User: The target is toxin YpjF from Escherichia coli.

Target sequence: MNTLPATISQAAKPCLSPVAVWQMLLTRLLEQHYGLTLNDTPFSDETVIKEHIDAGITLADAVNFLVEKYELVRIDHRGFSWQQQSPYISVVDILRARRSTGLLKTNVK

Starting minibinder: SFRMRLRRKLWRILMPFVFSEFREKYREFERKKGREPSREDRRELYFDLMRKYDRIIERILDELLQ

Predicted structure:
């Protein structure tokens, strides 16, 4: 009866909660671009994430607040020219993270 | 670092107060303007509060860690 978990491994997964989506994307963005873990930030607390979502704060704005306040520096070598690389997360960075984590369909606010 | 860990704990402790104040300011905005705050109004309000509490936290850390 339950010998088919792989078969029922959800061709159509339940939608992740907005908090879960934020957790996944924040984890990816912070690690990839700044070498930080979620636990290094206030966003380790799910309630903090929920309040940002409820207040209408975008994911990019949340990350860029940290960048500005703590003067974070990007660690990725994209483009190989650090003089022109903004420390901030762009919309392109967000879309790229959504694509690589498979969260494109969770782009709803 | 120890300062970062303590900063994170302080944010966790204070965040409910940030949102309590956010809700109060939201109501004040509605009362004064006669309309709901727009998305940009809410964003500005929230980040003003985040900057306020960040200054409080940094002051606390400076005093505690000398």
């Amino acid at each position: 009866m339950n010998t088919l978990p792989a078969t029922i491994s959800q061709a159509a997964k339940p939608c992740l909660s907005p908090v879960a989506v934020w957790q996944m994307l924040l984890t990816r963005l912070l690690e990839q671009h700044y070498g930080l873990t979620l636990n290094d930030t206030p966003f380790s607390d799910e309630t903090v994430i929920k309040e940002h979502i409820d207040a209408g704060i975008t994911l990019a704005d949340a990350v860029n607040f940290l960048v500005e306040k703590y003067e974070l520096v990007r660690i990725d070598h994209r483009g190989f020219s650090w003089q022109q690389q903004s420390p901030y997360i762009s919309v392109v960075d967000i879309l790229r993270a959504r694509r690589s984590t498979g969260l494109l369909k969770t782009n709803v606010k | 670092s120890f300062r970062m860990r303590l900063r994170r704990k302080l944010w966790r402790i204070l965040m409910p107060f940030v949102f309590s104040e956010f809700r109060e300011k939201y109501r004040e905005f509605e009362r004064k303007k006669g309309r709901e705050p727009s998305r940009e109004d809410r964003r500005e309000l929230y980040f003003d509060l985040m900057r306020k509490y960040d200054r409080i936290i940094e002051r606390i850390l400076d005093e505690l860690l000398q």

Model: Every structure and effect on binding described here comes from computation, not experiment.

User: What does the first step, p.Arg8Met/p.Ser20Lys, do to the binder?

Model: It ranks about the same, so the starting design remains the parent, the best so far. Met8 trades a hydrogen bond to the target's Asn39 backbone for packing along Asn39 to Pro42. Binder position 20 makes no lasting contact either way.

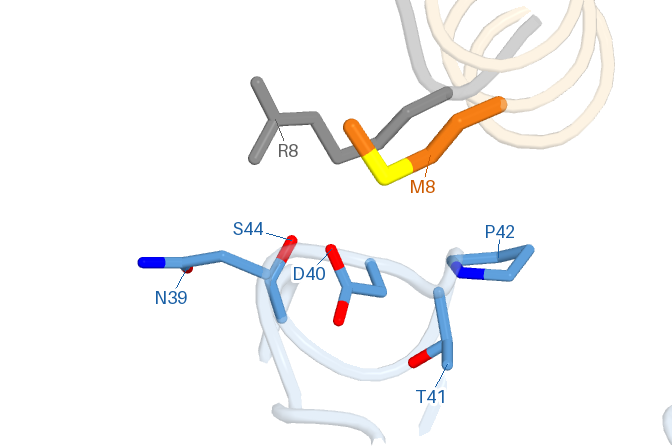
The p.Arg8Met swap, old side chain gray and new orange, with target Asn39 to Pro42 and Ser44 in blue. Only one of the repeated predictions is pictured each time, with dashes for its possible hydrogen bonds; the description keeps to bonds found in a majority of the models.

User: What about p.Arg8Met/p.Trp11Met?

Model: This pair ranks far better and becomes the parent. Met8 lies against target Thr41, Pro42 and Tyr70, while Met11 keeps tryptophan's contact with Pro42. Binder Met4 also reaches Tyr70. Since Met8 brought no gain alongside Lys20, removing the bulky tryptophan probably matters, though the swaps may work together.

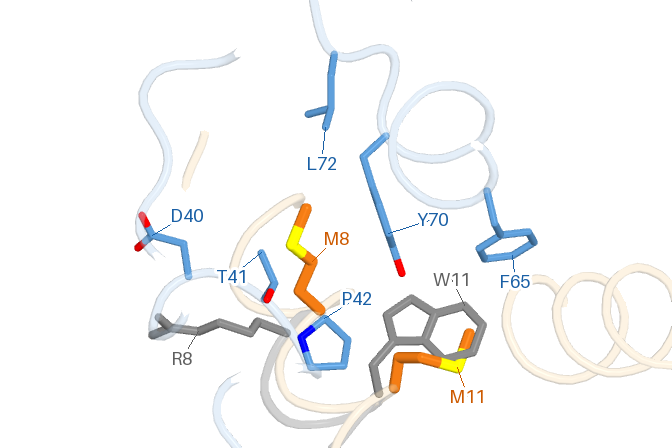
The p.Arg8Met/p.Trp11Met swaps near target Thr41, Pro42 and Tyr70, with the old binder overlaid on the new pose.

User: How does p.Tyr46Ile fare?

Model: It is predicted to impair binding and is dropped. On the binder's second helix, Tyr46 hydrogen-bonds to target His52 and packs against both His52 and Ile57. Isoleucine keeps only Ile57, suggesting that a short hydrophobic group cannot replace the ring and its hydroxyl.

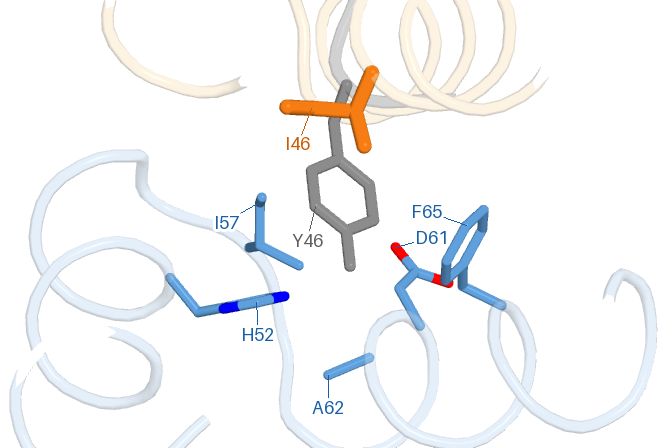
The p.Tyr46Ile swap beside target His52 and Ile57.

User: And p.Phe19Ser/p.Met50Val?

Model: The predicted effect is strongly negative, so the parent stays. Binder Phe19 covers target Glu51, His52 and Ala55, and binder Met50 meets target Phe65. With both shortened, the model cannot place the binder reliably. Lost hydrophobic packing is a plausible cause, but neither swap can be singled out.

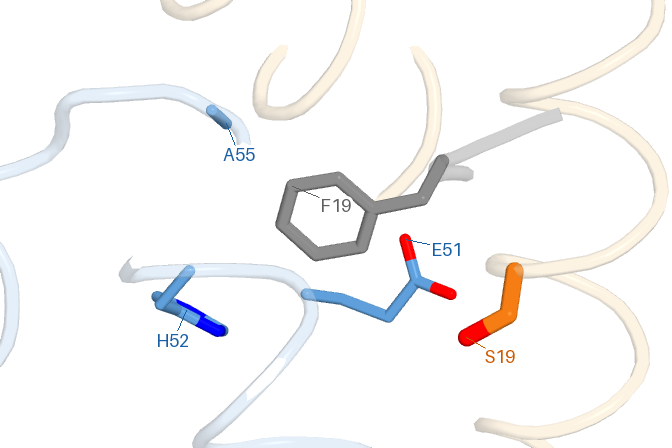
The p.Phe19Ser swap with target Glu51, His52 and Ala55.

User: What happens with p.Phe22Ile?

Model: Predicted binding is essentially unchanged, and Phe22 stays. Its ring rests on target Ala55 and Ile57, which isoleucine only grazes. Binder Tyr26 picks up packing and a backbone hydrogen bond at Ala55, perhaps compensating.

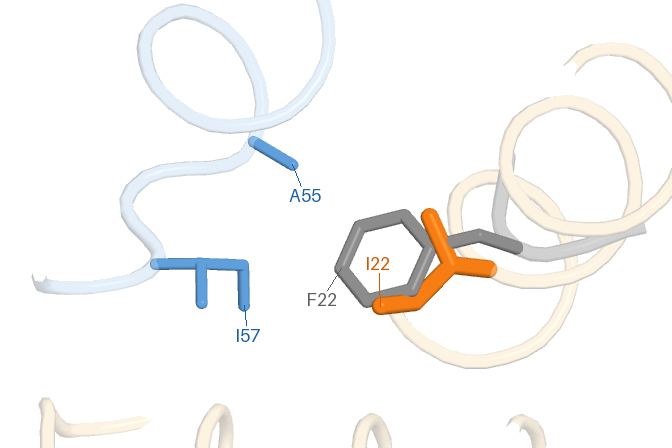
The p.Phe22Ile swap near target Ala55 and Ile57.

User: What does p.Tyr46Ser/p.Met50Val do?

Model: It makes a far poorer predicted binder and is discarded. No dependable bound arrangement emerges. The smaller side chains presumably cannot fill the space against target His52, Ile57 and Phe65.

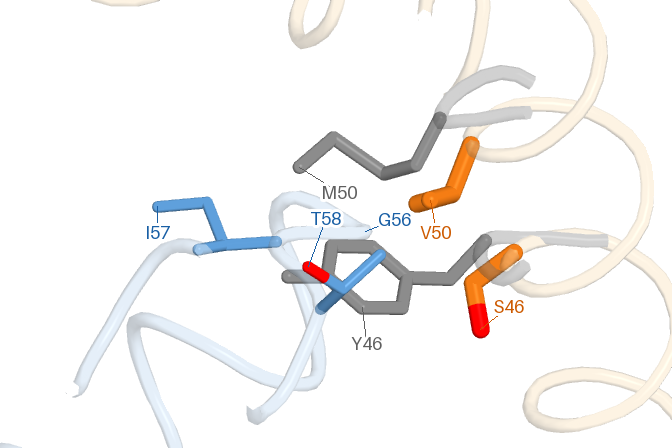
The p.Tyr46Ser/p.Met50Val swaps near target Gly56, Ile57 and Thr58, with the old binder overlaid on the new pose.

User: How about p.Phe19Tyr/p.Tyr46Val?

Model: By the model, this variant is much less likely to bind, and the parent stands. Its placement is uncertain, leaving no new contacts to interpret. Valine cannot supply the hydrogen bond to target His52, but this step cannot tell us whether binder Tyr19 alone would be tolerated.

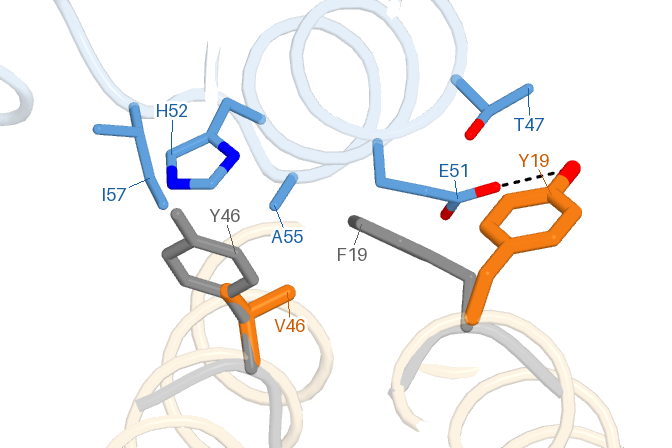
The p.Phe19Tyr/p.Tyr46Val swaps near target Glu51, His52 and Ile57, with the old binder overlaid on the new pose.

User: And p.Arg42Ile?

Model: It ranks slightly better and is carried forward. Binder position 42 exchanges a hydrogen bond to the target's Ala55 backbone for packing against Ile57. Binder Phe19 also reaches Ile57, and Tyr46 adds target Ala62, so fuller coverage of this nonpolar patch may explain the gain.

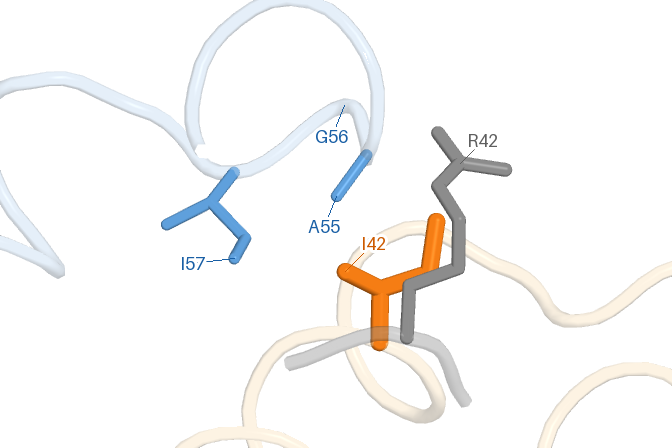
The p.Arg42Ile swap beside target Ala55, Gly56 and Ile57.

User: What comes of p.Tyr46Met?

Model: It ranks far worse, so Tyr46 is retained. Methionine touches target Ile57 and Phe65 but loses Ala62 and His52, including the hydrogen bond. Binder Met8 and Met11 also leave target Pro42. Hydrophobicity alone again seems insufficient at position 46.

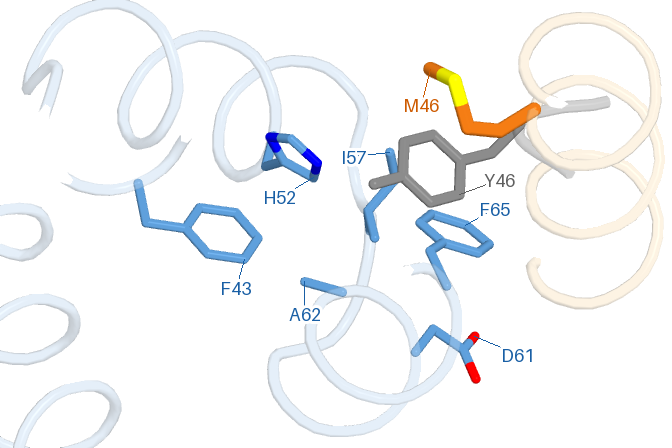
The p.Tyr46Met swap among target His52, Ile57, Ala62 and Phe65.

User: How does p.Met15Phe/p.Phe19His compare?

Model: Its predicted effect is negative, and neither swap is kept. Phe15 gains target Glu51 but gives up Pro42. His19 packs against Glu51 and hydrogen-bonds to its backbone, yet loses target His52, Ala55 and Ile57. That narrower coverage may be the cost, although either swap could be responsible.

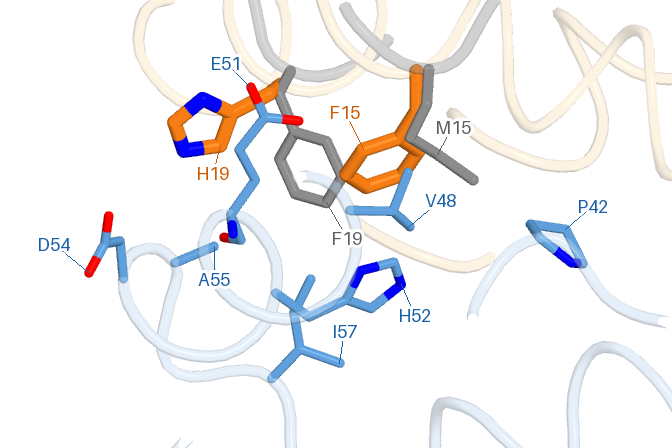
The p.Met15Phe/p.Phe19His swaps with target Pro42, Val48, Glu51, His52 and Ala55.

User: What about p.Phe19Asp/p.Tyr46Lys?

Model: The pair is predicted to impair binding severely and is rejected. The model finds no convincing way to seat it. Replacing two aromatic rings with charged groups probably strips away packing, and Asp19 might also repel target Glu51.

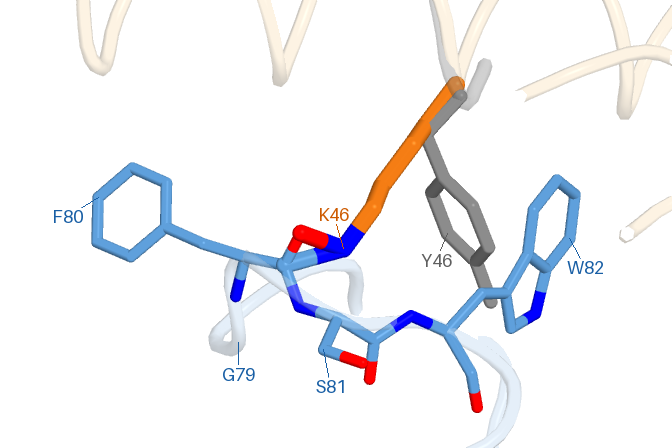
The p.Tyr46Lys swap near target Gly79 to Trp82, with the old binder overlaid on the new pose.

User: And p.Arg7Met?

Model: This is a slightly better predicted binder and the new parent. On the first helix, Met7 gives up arginine's hydrogen bond to the target's Lys69 backbone but still leans on Tyr70. Binder Glu58 gains a salt bridge to Lys69. Removing a positive charge near that lysine may help.

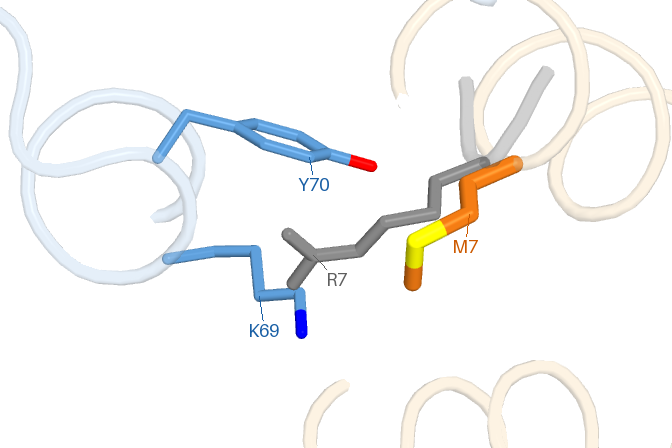
The p.Arg7Met swap beside target Lys69 and Tyr70.

User: What does p.Met11Arg do?

Model: It ranks worse, and Met11 stays. Arginine keeps target Pro42 and adds packing and a hydrogen bond with Tyr70. Elsewhere, binder Phe19 and Ile42 lose target Ile57, and binder Asp54 loses its salt bridge to Lys69. Accommodating a long, charged side chain may shift the binder unfavorably.

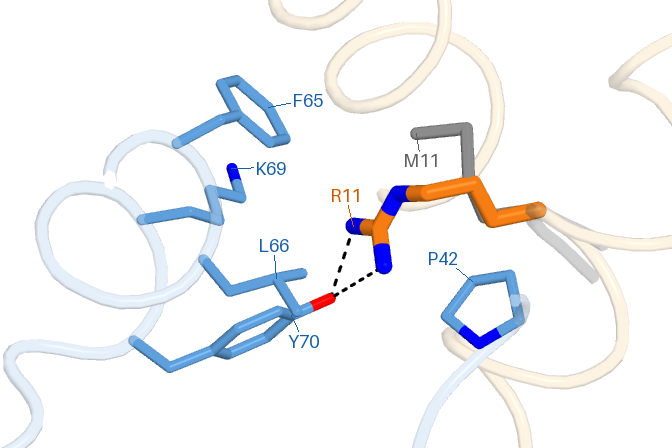
The p.Met11Arg swap near target Pro42, Lys69 and Tyr70.

User: How does p.Met15Val fare?

Model: The predicted effect is neutral, leaving the parent in place. Valine keeps target Val48 and trades Pro42 and His52 for Glu51. A smaller hydrophobic residue appears adequate here.

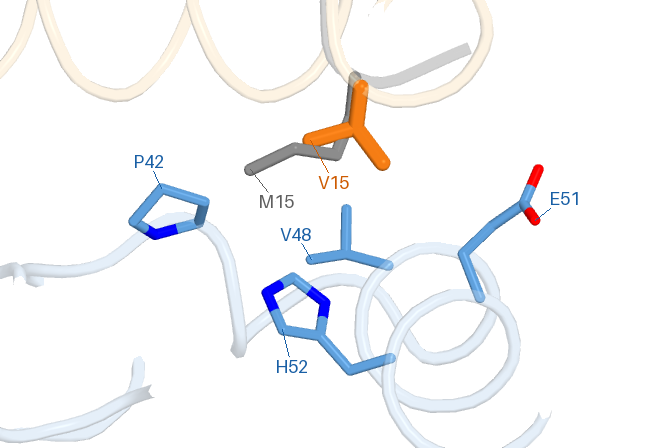
The p.Met15Val swap with target Pro42, Val48, Glu51 and His52.

User: And p.Met11Ala?

Model: It ranks about level with the parent and is not adopted. Alanine hardly reaches target Pro42, which suggests that methionine's contact there contributes little. Avoiding bulk at binder position 11 may matter more than filling the space.

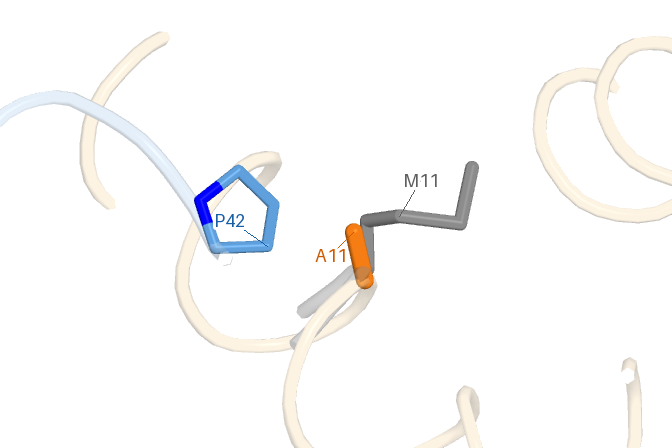
The p.Met11Ala swap beside target Pro42.

User: What happens with p.Phe47Tyr?

Model: By the model, it is about as likely to bind, so Phe47 remains. Tyrosine still packs against target Asp61 and Phe65 and adds hydrogen bonds to their backbones, but loses Asn64 and Glu68. The gains and losses may cancel.

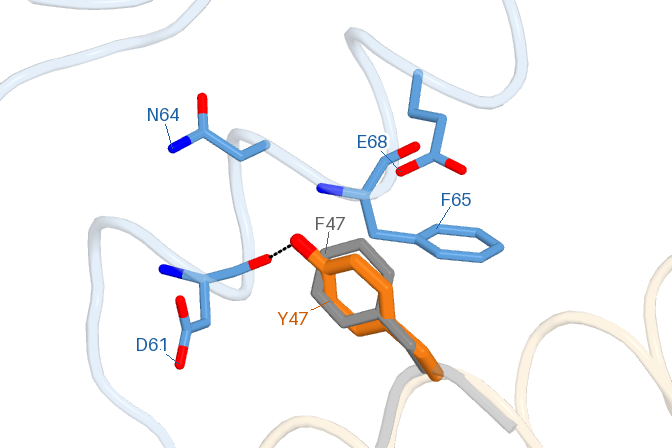
The p.Phe47Tyr swap among target Asp61, Asn64, Phe65 and Glu68.

User: What about p.Ile42Arg/p.Asp54Ser?

Model: This step is predicted to improve binding slightly, and both swaps are kept. The restored Arg42 hydrogen-bonds to the target's Gly56 backbone instead of packing against Ile57, which binder Phe22 now touches. Ser54 stays against target Lys69 without aspartate's salt bridge. These contacts do not clearly explain the gain, and neither swap can take sole credit.

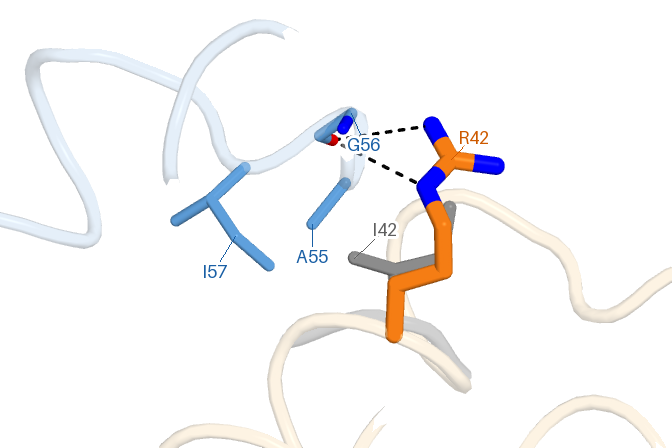
The p.Ile42Arg swap near target Ala55, Gly56 and Ile57.

User: Which design is best overall?

Model: The one carrying p.Arg7Met/p.Arg8Met/p.Trp11Met/p.Asp54Ser. It ranks far better than the start, and its interface is predicted with confidence.

Final sequence: SFRMRLMMKLMRILMPFVFSEFREKYREFERKKGREPSREDRRELYFDLMRKYSRIIERILDELLQ

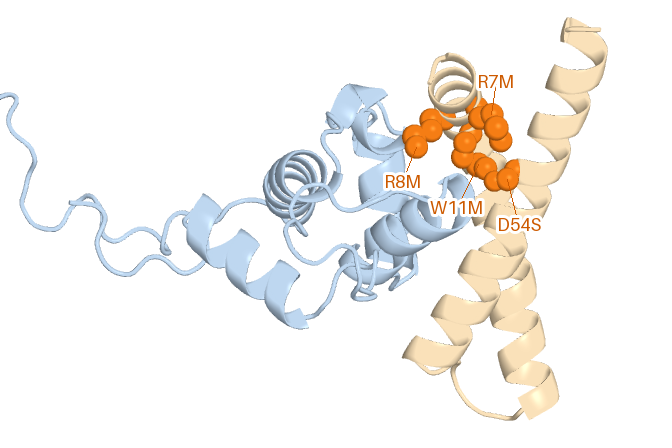
The final complex, with the target pale blue, the binder pale orange and side chains that differ from the start as orange spheres.

User: What does this target want from a binder?

Model: The predictions favor aromatic coverage of the target's His52, Ala55 and Ile57. The clearest preference is binder Tyr46, which combines packing with a hydrogen bond to His52. Phe19 and Met50, the latter against target Phe65, also look worth keeping, though the evidence comes only from paired swaps.

On the binder's first helix, the favored design sets methionines at 7 and 8 against target Tyr70, with Met8 also covering Pro42. Methionine or alanine suits position 11. There is latitude for methionine or valine at 15, phenylalanine or isoleucine at 22, and phenylalanine or tyrosine at 47. Around this core, binder arginines pair with target Glu51, Asp61 and Glu68, and binder Glu58 with target Lys69.

The predictions argue against replacing Tyr46, against small or charged residues at the central aromatic positions, and against arginine, and probably tryptophan, at 11. An extra hydrogen bond does not reliably improve predicted binding when packing is lost with it.